Substitutions in a minibinder against an ArsR/SmtB family transcription factor

The target is an ArsR/SmtB family transcription factor from Apilactobacillus.

Target sequence: MAMAKQEVIAEVAKIYKVLSNERRIRIVTCLMETSEPISVNSICELTDLEQPVVSKQLNLLHQYQIVCKEKQGNKVLYTVDDPHIVEMIADMINHVKHELVGKPHPKNLF

Starting binder: GVEEVLDLLKEIIEKSPYSTERAIRAFERLKKRVEKAKEKEWKVRYLENFVYYPSFKKLFEEYVEKYGREKFEEALEKLKNQ

Predicted starting complex, target first:
């Protein structure tokens, strides 16, 4: 299936716009570090954010397929396991760490 | 089991002349998540997804081109059936 080039670029821009928010990055990184899906209440505790704020951010993140939902009985649990999202954010975190602390880049980075 | 699949993925990274620190970091993150997960379903899901990681995908494709998919698929099936 081929999408028009402009459609793909527009969708990419929307994903970056969604991710260009500190609260959403905190939620995504929190989920990247968990070993299994966690509840909204657990996310609230880990991020120190109120439930209405977290729920709203999770709905947006899920809409753009950045986070995944898992139902276990009556509970809705969340995780991040999309390979592209995980590696993109992990790479940017690594980049920022090198910029901020002045450490040499890993030998094989380039 | 889990260890068999992890060992294979690690071998692919270590034996490739084109391996990068990016692939090594991705593998270490994968290993940590898989080892800490309690449910086999999530261990399997993380292991299956790893072949699509941008840093690993090309290494895996080159491995498959040379050796086929059978060893990886058999290790995953053993894990699923344990």
């Amino acid at each position: 299936m081929a999408m028009a080039k402009q459609e793909v670029i527009a969708e990419v821009a929307k994903i970056y716009k969604v991710l260009s928010n500190e609260r959403r990055i905190r939620i995504v990184t929190c989920l990247m570090e968990t070993s299994e899906p966690i509840s909204v209440n657990s996310i609230c505790e880990l991020t120190d954010l109120e439930q209405p704020v977290v729920s709203k951010q999770l709905n947006l993140l899920h809409q753009y397929q950045i986070v995944c939902k898992e139902k276990q009985g009556n509970k809705v649990l969340y995780t991040v396991d999309d390979p592209h999202i995980v590696e993109m954010i992990a790479d940017m975190i690594n980049h920022v760490k090198h910029e901020l602390v002045g450490k040499p880049h890993p030998k094989n980075l380039f | 089991g889990v260890e068999e699949v992890l060992d294979l993925l690690k071998e692919i990274i270590e034996k490739s002349p084109y391996s990068t620190e990016r692939a090594i970091r991705a593998f270490e993150r994968l290993k940590k998540r898989v080892e800490k997960a309690k449910e086999k379903e999530w261990k399997v899901r993380y292991l299956e997804n790893f072949v699509y990681y941008p840093s690993f995908k090309k290494l895996f494709e080159e491995y498959v081109e040379k050796y086929g998919r059978e060893k990886f698929e058999e290790a995953l099936e053993k894990l699923k059936n344990q």

All structures and binding effects here are computed, and only experiments could confirm them.

1. Does Arg33Phe + Tyr53Glu make the starting design a weaker binder? Result: yes, far weaker by prediction. Binder Arg33 hydrogen-bonds to the target's Thr79 and the backbone of Leu31, Met32, Thr34 and Val80, while binder Tyr53 lies against target Pro83, Val86 and Glu87. The new design has no reliable placement. Phenylalanine cannot make those bonds, and glutamate brings negative charge near target Glu87, so either could be responsible.

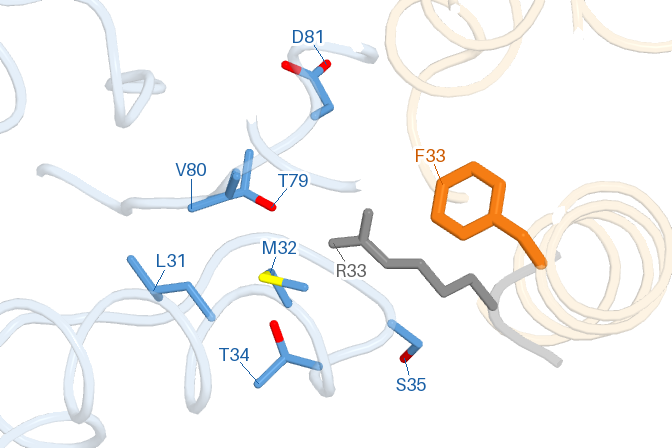
Arg33Phe near target Met32, Thr34 and Thr79, with the old side chain gray, the new one orange and target residues blue. Only one of the repeated predictions is pictured each time, with dashes for its possible hydrogen bonds; some don't hold up in repeat predictions, and the text doesn't count them.

2. What is the predicted effect of Glu35Arg + Trp42Tyr on binding? Result: positive. On binder helix 3, Trp42 touches target Glu36, Pro37, Glu70 and Thr79. Tyrosine keeps Glu36 and Pro37 and hydrogen-bonds to target Gln72, suggesting that a ring with a polar tip suits this spot. Binder Arg33 also trades some backbone bonds for a salt bridge to target Asp81. Binder position 35 makes no lasting contact before or after, though arginine might complement the acidic surface. This pair becomes the running best.

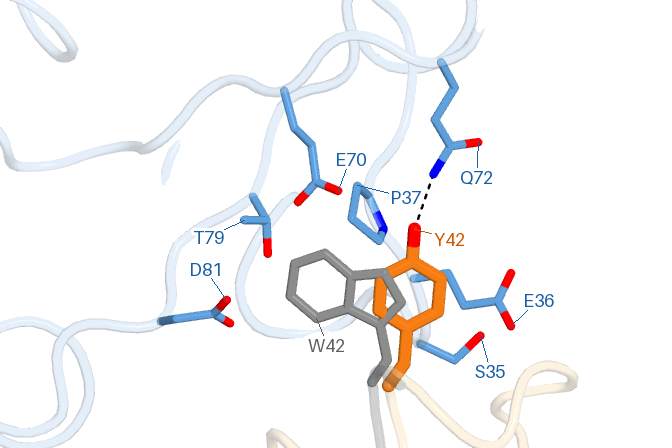
Trp42Tyr beside target Glu36, Pro37, Glu70 and Gln72.

3. Predict the consequence of Arg25Asn + Tyr46Asn for target engagement. Result: probably much weaker engagement. In the running best, binder Arg25 pairs with target Asp91 and touches Asn94, and binder Tyr46 rests on target Ser35 and bonds to its backbone. With the asparagines, no dependable complex emerges. These short, neutral side chains may reach neither partner.

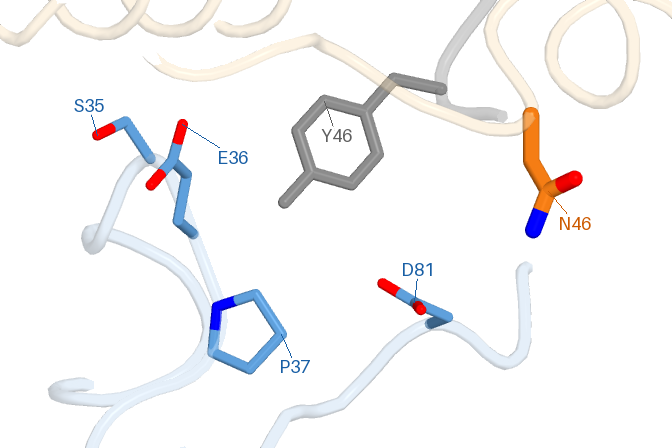
Tyr46Asn near target Ser35, Glu36 and Pro37.

4. Does Arg33Ser + Asn49Phe weaken binding? Result: yes, greatly, in the model. Binder Arg33 links the target's Thr34 backbone and Asp81, while binder Asn49, on helix 3, bonds to the Asp81 backbone and touches target Pro83. The position of the new design is uncertain. Serine lacks arginine's reach and charge, and phenylalanine lacks asparagine's amide, but their effects cannot be separated.

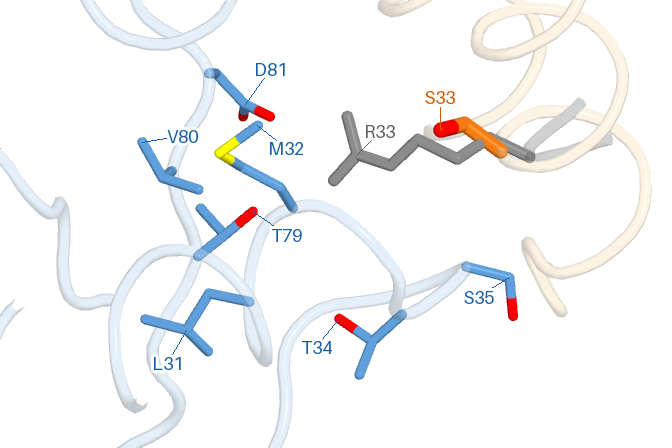
Arg33Ser near target Thr34 and Asp81.

5. How is Arg22Ser + Glu39Lys expected to affect binding? Result: positively. On binder helix 2, a salt bridge from Arg22 to target Asp91 gives way to a serine hydrogen bond. In the binder's loop, Lys39 keeps the backbone bond to target Glu36 and adds a hydrogen bond to target Gln72. Reversing a negative charge beside Glu36 plausibly helps, although neither substitution is tested alone. Both enter the running best.

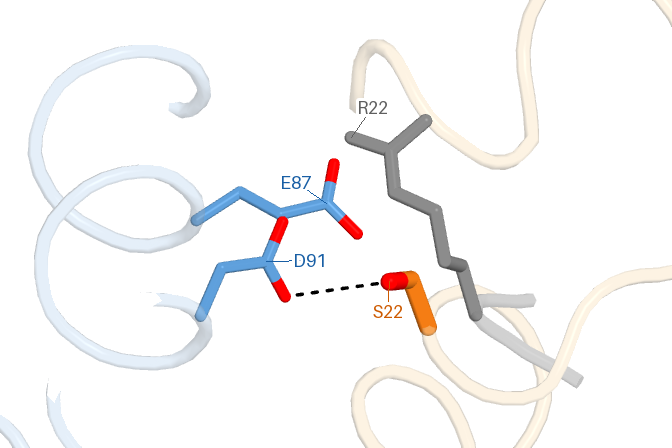
Arg22Ser beside target Glu87 and Asp91.

6. What does Tyr42Met + Pro54Asn do to target engagement? Result: probably much weaker engagement. Binder Tyr42 covers target Glu36 and Pro37 and by now hydrogen-bonds to both Glu70 and Gln72. Binder Pro54, in a loop, nestles against target Pro83, His84 and Glu87. The substituted binder cannot be placed with confidence, perhaps because methionine has no ring or hydroxyl and asparagine loosens the loop.

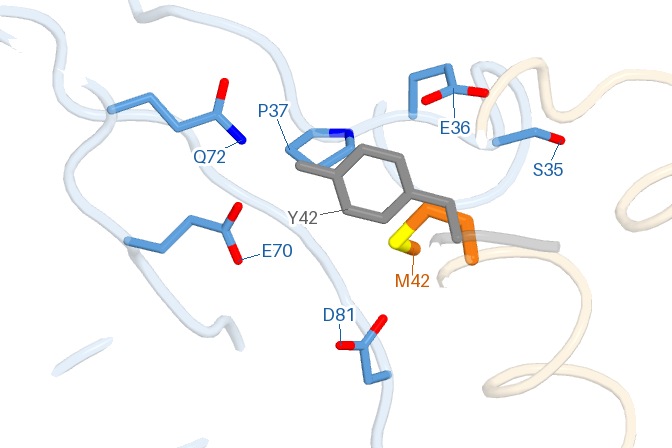
Tyr42Met near target Glu36, Pro37, Glu70 and Gln72.

7. Does Ala37Leu + Lys38His make this a weaker binder? Result: yes, much weaker, as computed. In the binder's loop, Ala37 sits against target Ser35 and Glu36, and Lys38 bonds to Glu36 through its own backbone. No trustworthy binding arrangement remains. Histidine could in principle keep a backbone bond, so crowding by leucine or the loss of positive charge may be the cause.

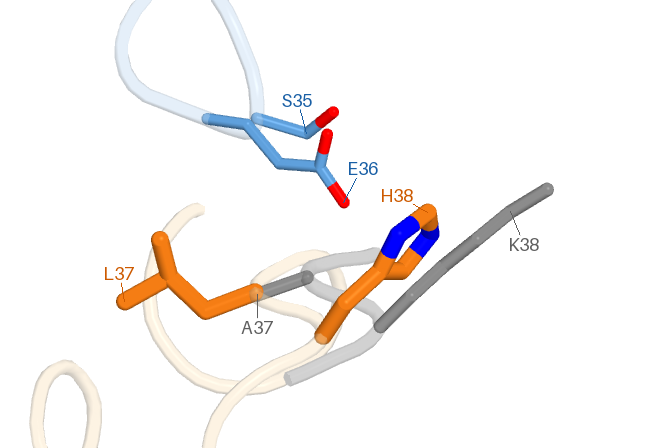
Ala37Leu + Lys38His beside target Ser35 and Glu36.

8. What is the modelled effect of Asn49Val on binding? Result: strongly negative. Binder Asn49 bonds to the backbone of target Asp81 and touches Pro83, and valine alone leaves the complex poorly defined. Like the phenylalanine in design 4, it cannot hydrogen-bond through its side chain, which suggests that this position needs a polar group.

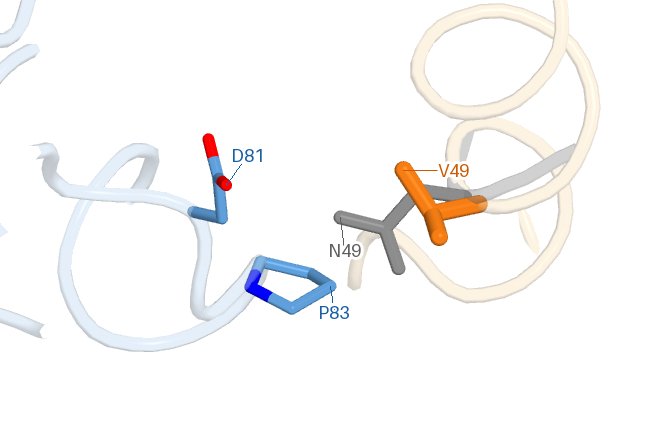
Asn49Val near target Asp81 and Pro83.

9. Predict the consequence of Lys38Met + Tyr52Arg for engagement. Result: probably weaker engagement. Binder Met38 keeps the backbone bond to target Glu36, and Arg52 settles against target Pro83, which Tyr52 only grazes. However, binder Lys36 loses touch with target Ser35, and binder Tyr42 loses its bond to target Glu70. These losses, or the missing charge near Glu36, may outweigh the new contact.

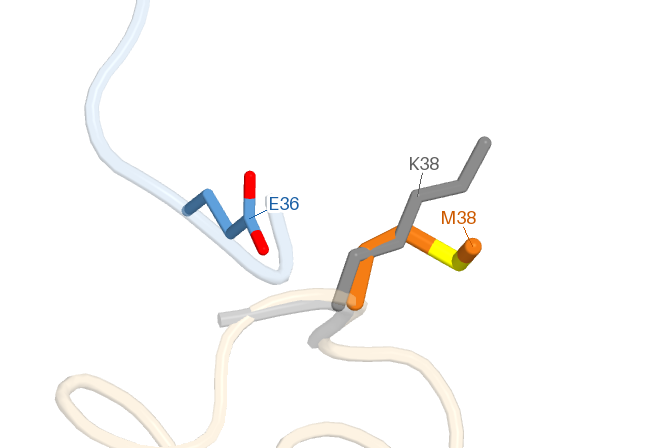
Lys38Met beside target Glu36.

10. Does Lys38Arg + Tyr42Lys weaken the binder? Result: yes, the prediction is far weaker binding. Binder Lys38 bonds to target Glu36, and binder Tyr42 spans target Glu36, Pro37, Glu70 and Gln72. The new design finds no convincing position. Arginine conserves the charge at 38, so losing the tyrosine is the likelier cause, though it is not isolated.

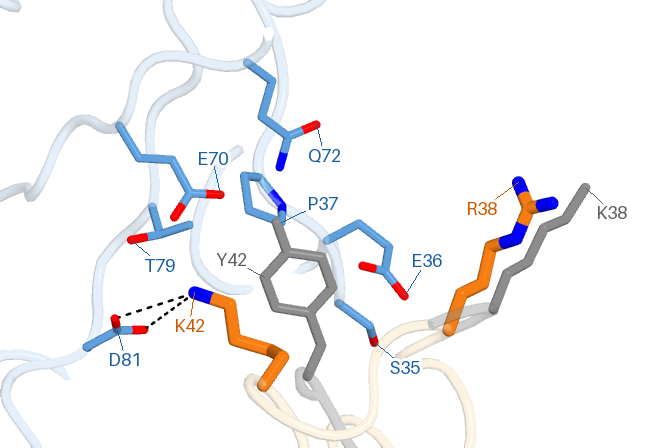
Lys38Arg + Tyr42Lys near target Glu36, Pro37, Glu70 and Gln72.

11. What is the predicted effect of Ala26Leu on binding? Result: strongly positive. On binder helix 2, Ala26 hardly reaches target Glu87, whereas leucine lies against it, probably filling a gap along the glutamate's nonpolar stem. Binder Ser22 gains a hydrogen bond to Glu87, and binder Tyr52 closes on target Pro83. In exchange, binder Asn49 and Pro54 stop resting on Pro83, and binder Tyr53 leaves Glu87. Leu26 joins the running best.

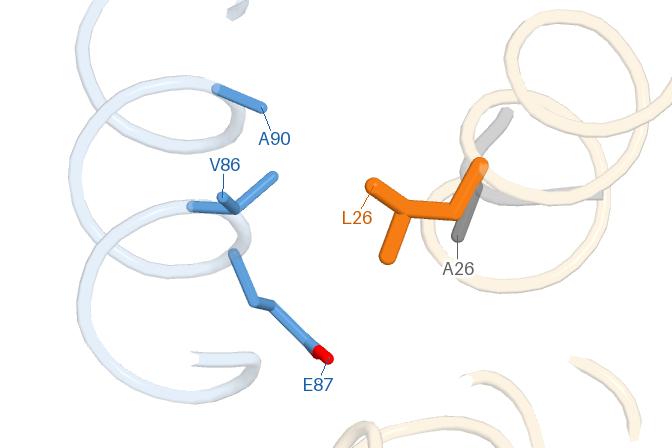
Ala26Leu beside target Val86, Glu87 and Ala90.

12. Predict how Leu26Arg changes target engagement. Result: probably much weaker engagement. The arginine forms a salt bridge with target Asp91 but gives up leucine's contact with target Glu87, and binder Arg29 loses its bond to the backbone of target Met32. Taken with alanine and leucine, this suggests that filling the space beside Glu87 matters more here than pairing charges.

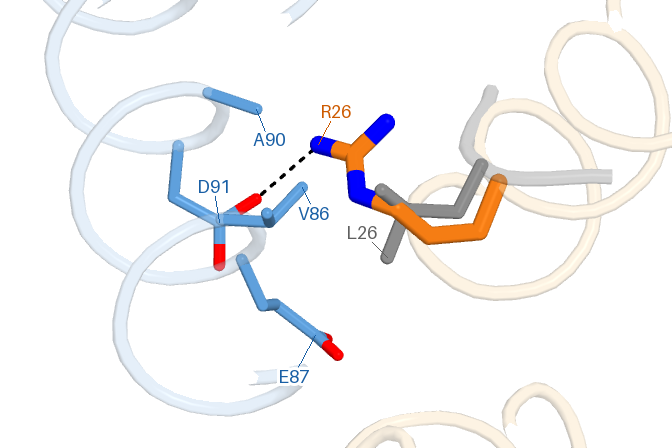
Leu26Arg near target Glu87, Ala90 and Asp91.

13. Does Tyr42Glu make the running best a weaker binder? Result: yes, far weaker by prediction. Binder Tyr42 lies across target Glu36, Pro37 and Glu70 and hydrogen-bonds to Glu70 and Gln72. With glutamate, the binder has no reliable placement. Charge repulsion may contribute, but designs with methionine or lysine here also fare badly, so the shared problem is plausibly the missing aromatic ring.

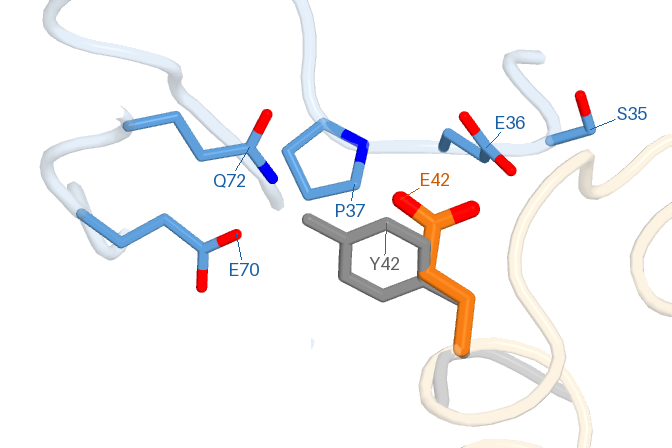
Tyr42Glu near target Glu36, Pro37, Glu70 and Gln72.

14. What is the computed effect of Ser22Asp + Pro54Arg on binding? Result: strongly negative. Binder Ser22 bonds to target Glu87 and Asp91, whereas aspartate sets a like charge beside Asp91. Binder Arg54 loses proline's contact with target His84, but touches Glu87, bonds to it through the backbone and pairs with Asp91. Meanwhile, binder Arg25 loses its own salt bridge to Asp91. The new pairing thus seems only to replace an old one, while repulsion is added.

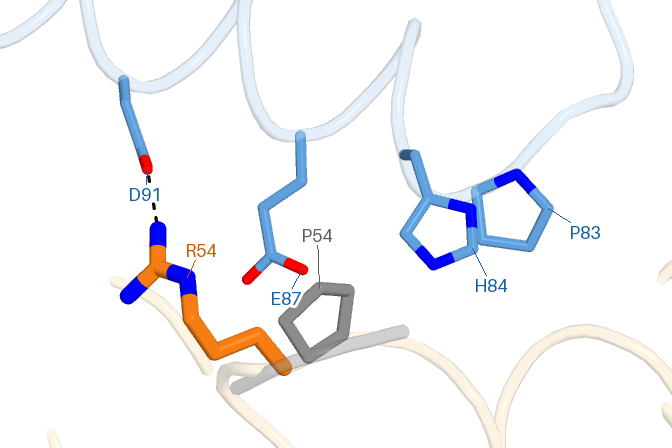
Pro54Arg near target His84, Glu87 and Asp91.

15. Predict the consequence of Lys36Met + Ala37Met for engagement. Result: probably much weaker engagement. Binder Lys36, at the end of helix 2, only brushes target Ser35, and binder Ala37 rests on target Glu36. The methionines leave the complex uncertain. As in design 7, a larger residue at 37 may crowd a close approach, though both designs also remove a lysine.

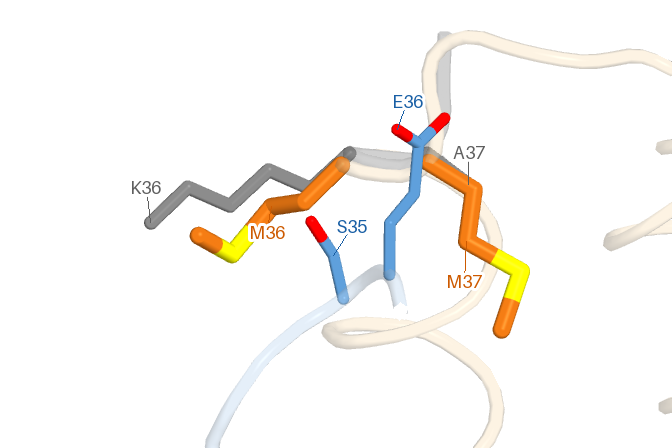
Lys36Met + Ala37Met beside target Ser35 and Glu36.

16. Does Arg33Ile weaken binding? Result: yes, severely, in the model. On binder helix 2, Arg33 bonds to the backbone of target Thr34 and touches Ser35, but isoleucine holds no lasting contact. The binder shifts, and its Ala37, Lys38 and Lys39 all lose their hold on target Glu36. This single substitution suggests that the long, polar arginine helps keep the neighboring loop in place.

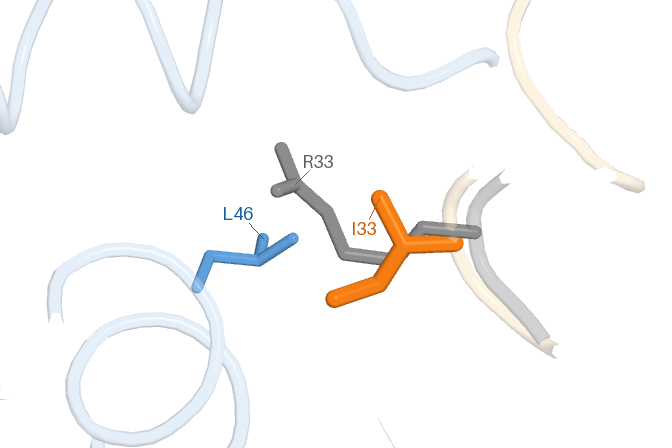
Arg33Ile with target Leu46, the earlier binder superimposed on the new pose.

17. What is the expected effect of Arg33Tyr + Tyr53Phe on binding? Result: strongly negative. The pair replaces the binder arginine at target Thr34 and Ser35 and removes the hydroxyl from the binder ring lying on target Pro83 and Val86. No dependable complex is found. Phenylalanine is the milder change, and every replacement of Arg33 so far accompanies a large predicted loss, so suspicion falls on position 33.

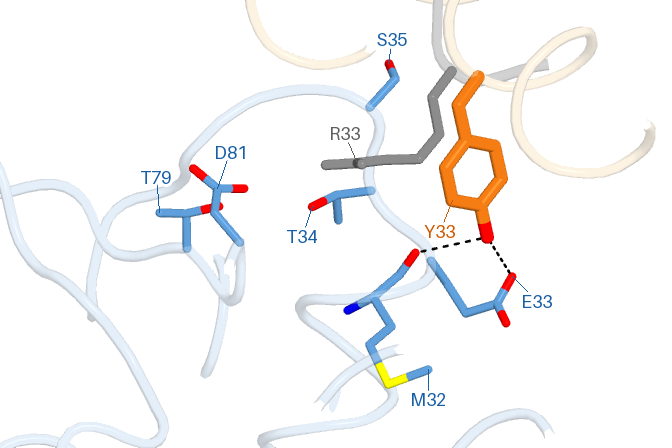
Arg33Tyr near target Met32, Thr34 and Ser35.

18. Predict what Pro54Ala does to engagement. Result: probably much weaker engagement. Binder Pro54 fits against target His84 and Glu87, while alanine offers only a backbone bond to Glu87. Binder Tyr53 regains contact with Glu87, but binder Ser22 loses its bond there. Proline's ring probably supplies both contact surface and loop rigidity, which would also fit the designs carrying asparagine or arginine here.

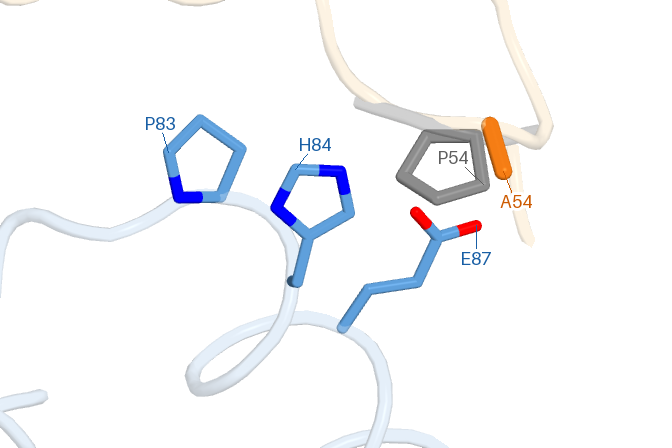
Pro54Ala beside target Pro83, His84 and Glu87.

19. Does Tyr53Trp make this a weaker binder? Result: yes, much weaker, as computed. Tryptophan keeps tyrosine's contacts with target Pro83 and Val86 and extends to Glu87. Yet binder Ser22 loses its bond to Glu87, and binder Tyr52 comes away from Pro83. Both contacts arrived with Leu26, so the larger ring may disturb the fit that leucine established.

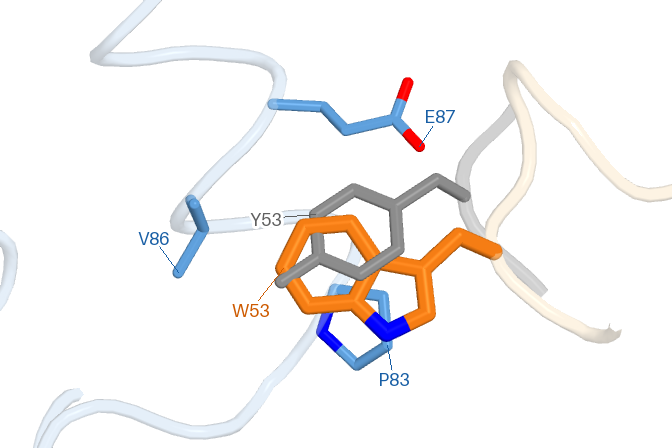
Tyr53Trp beside target Pro83, Val86 and Glu87.

The best overall is design 11, which carries Arg22Ser + Ala26Leu + Glu35Arg + Trp42Tyr + Glu39Lys. It has a confidently modelled interface and is predicted to bind far better than the starting design.

Final binder: GVEEVLDLLKEIIEKSPYSTESAIRLFERLKKRVRKAKKKEYKVRYLENFVYYPSFKKLFEEYVEKYGREKFEEALEKLKNQ

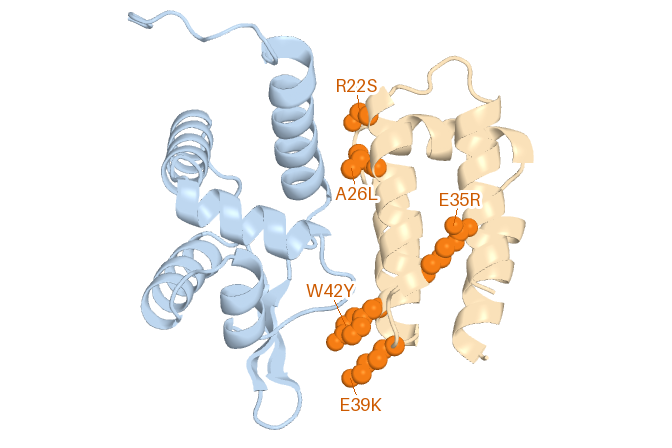
The final complex, with the target pale blue, the binder pale orange and side chains that differ from the start shown as orange spheres.

The predictions favor a binder that holds two acidic regions of this target. At the target helix bearing Glu87 and Asp91, they favor a medium-sized nonpolar side chain at binder position 26, a proline at 54, and a tyrosine at 53 against target Pro83 and Val86. Hydrogen bonds from binder Ser22 and Ser55 and a salt bridge from Arg25 surround this patch.

Around the target's Thr34 to Pro37 loop and the nearby Glu70 and Gln72, they favor a long hydrogen-bond donor, arginine, at binder position 33 and an aromatic ring with a polar tip at 42. Binder Arg45 pairs with target Glu70 and Asp81, and binder Tyr46 holds target Ser35. Asparagine is preferred to a nonpolar residue at 49, although it has no steady contact in the final model. A small residue at 37 and lysines at 38 and 39 also seem suitable, on evidence from paired substitutions only.

The predictions disfavor acidic side chains facing the target's carboxylates, extra bulk at binder position 53, and replacing Arg33, Tyr42 or Pro54. They also warn against adding a salt bridge at the cost of a close fit.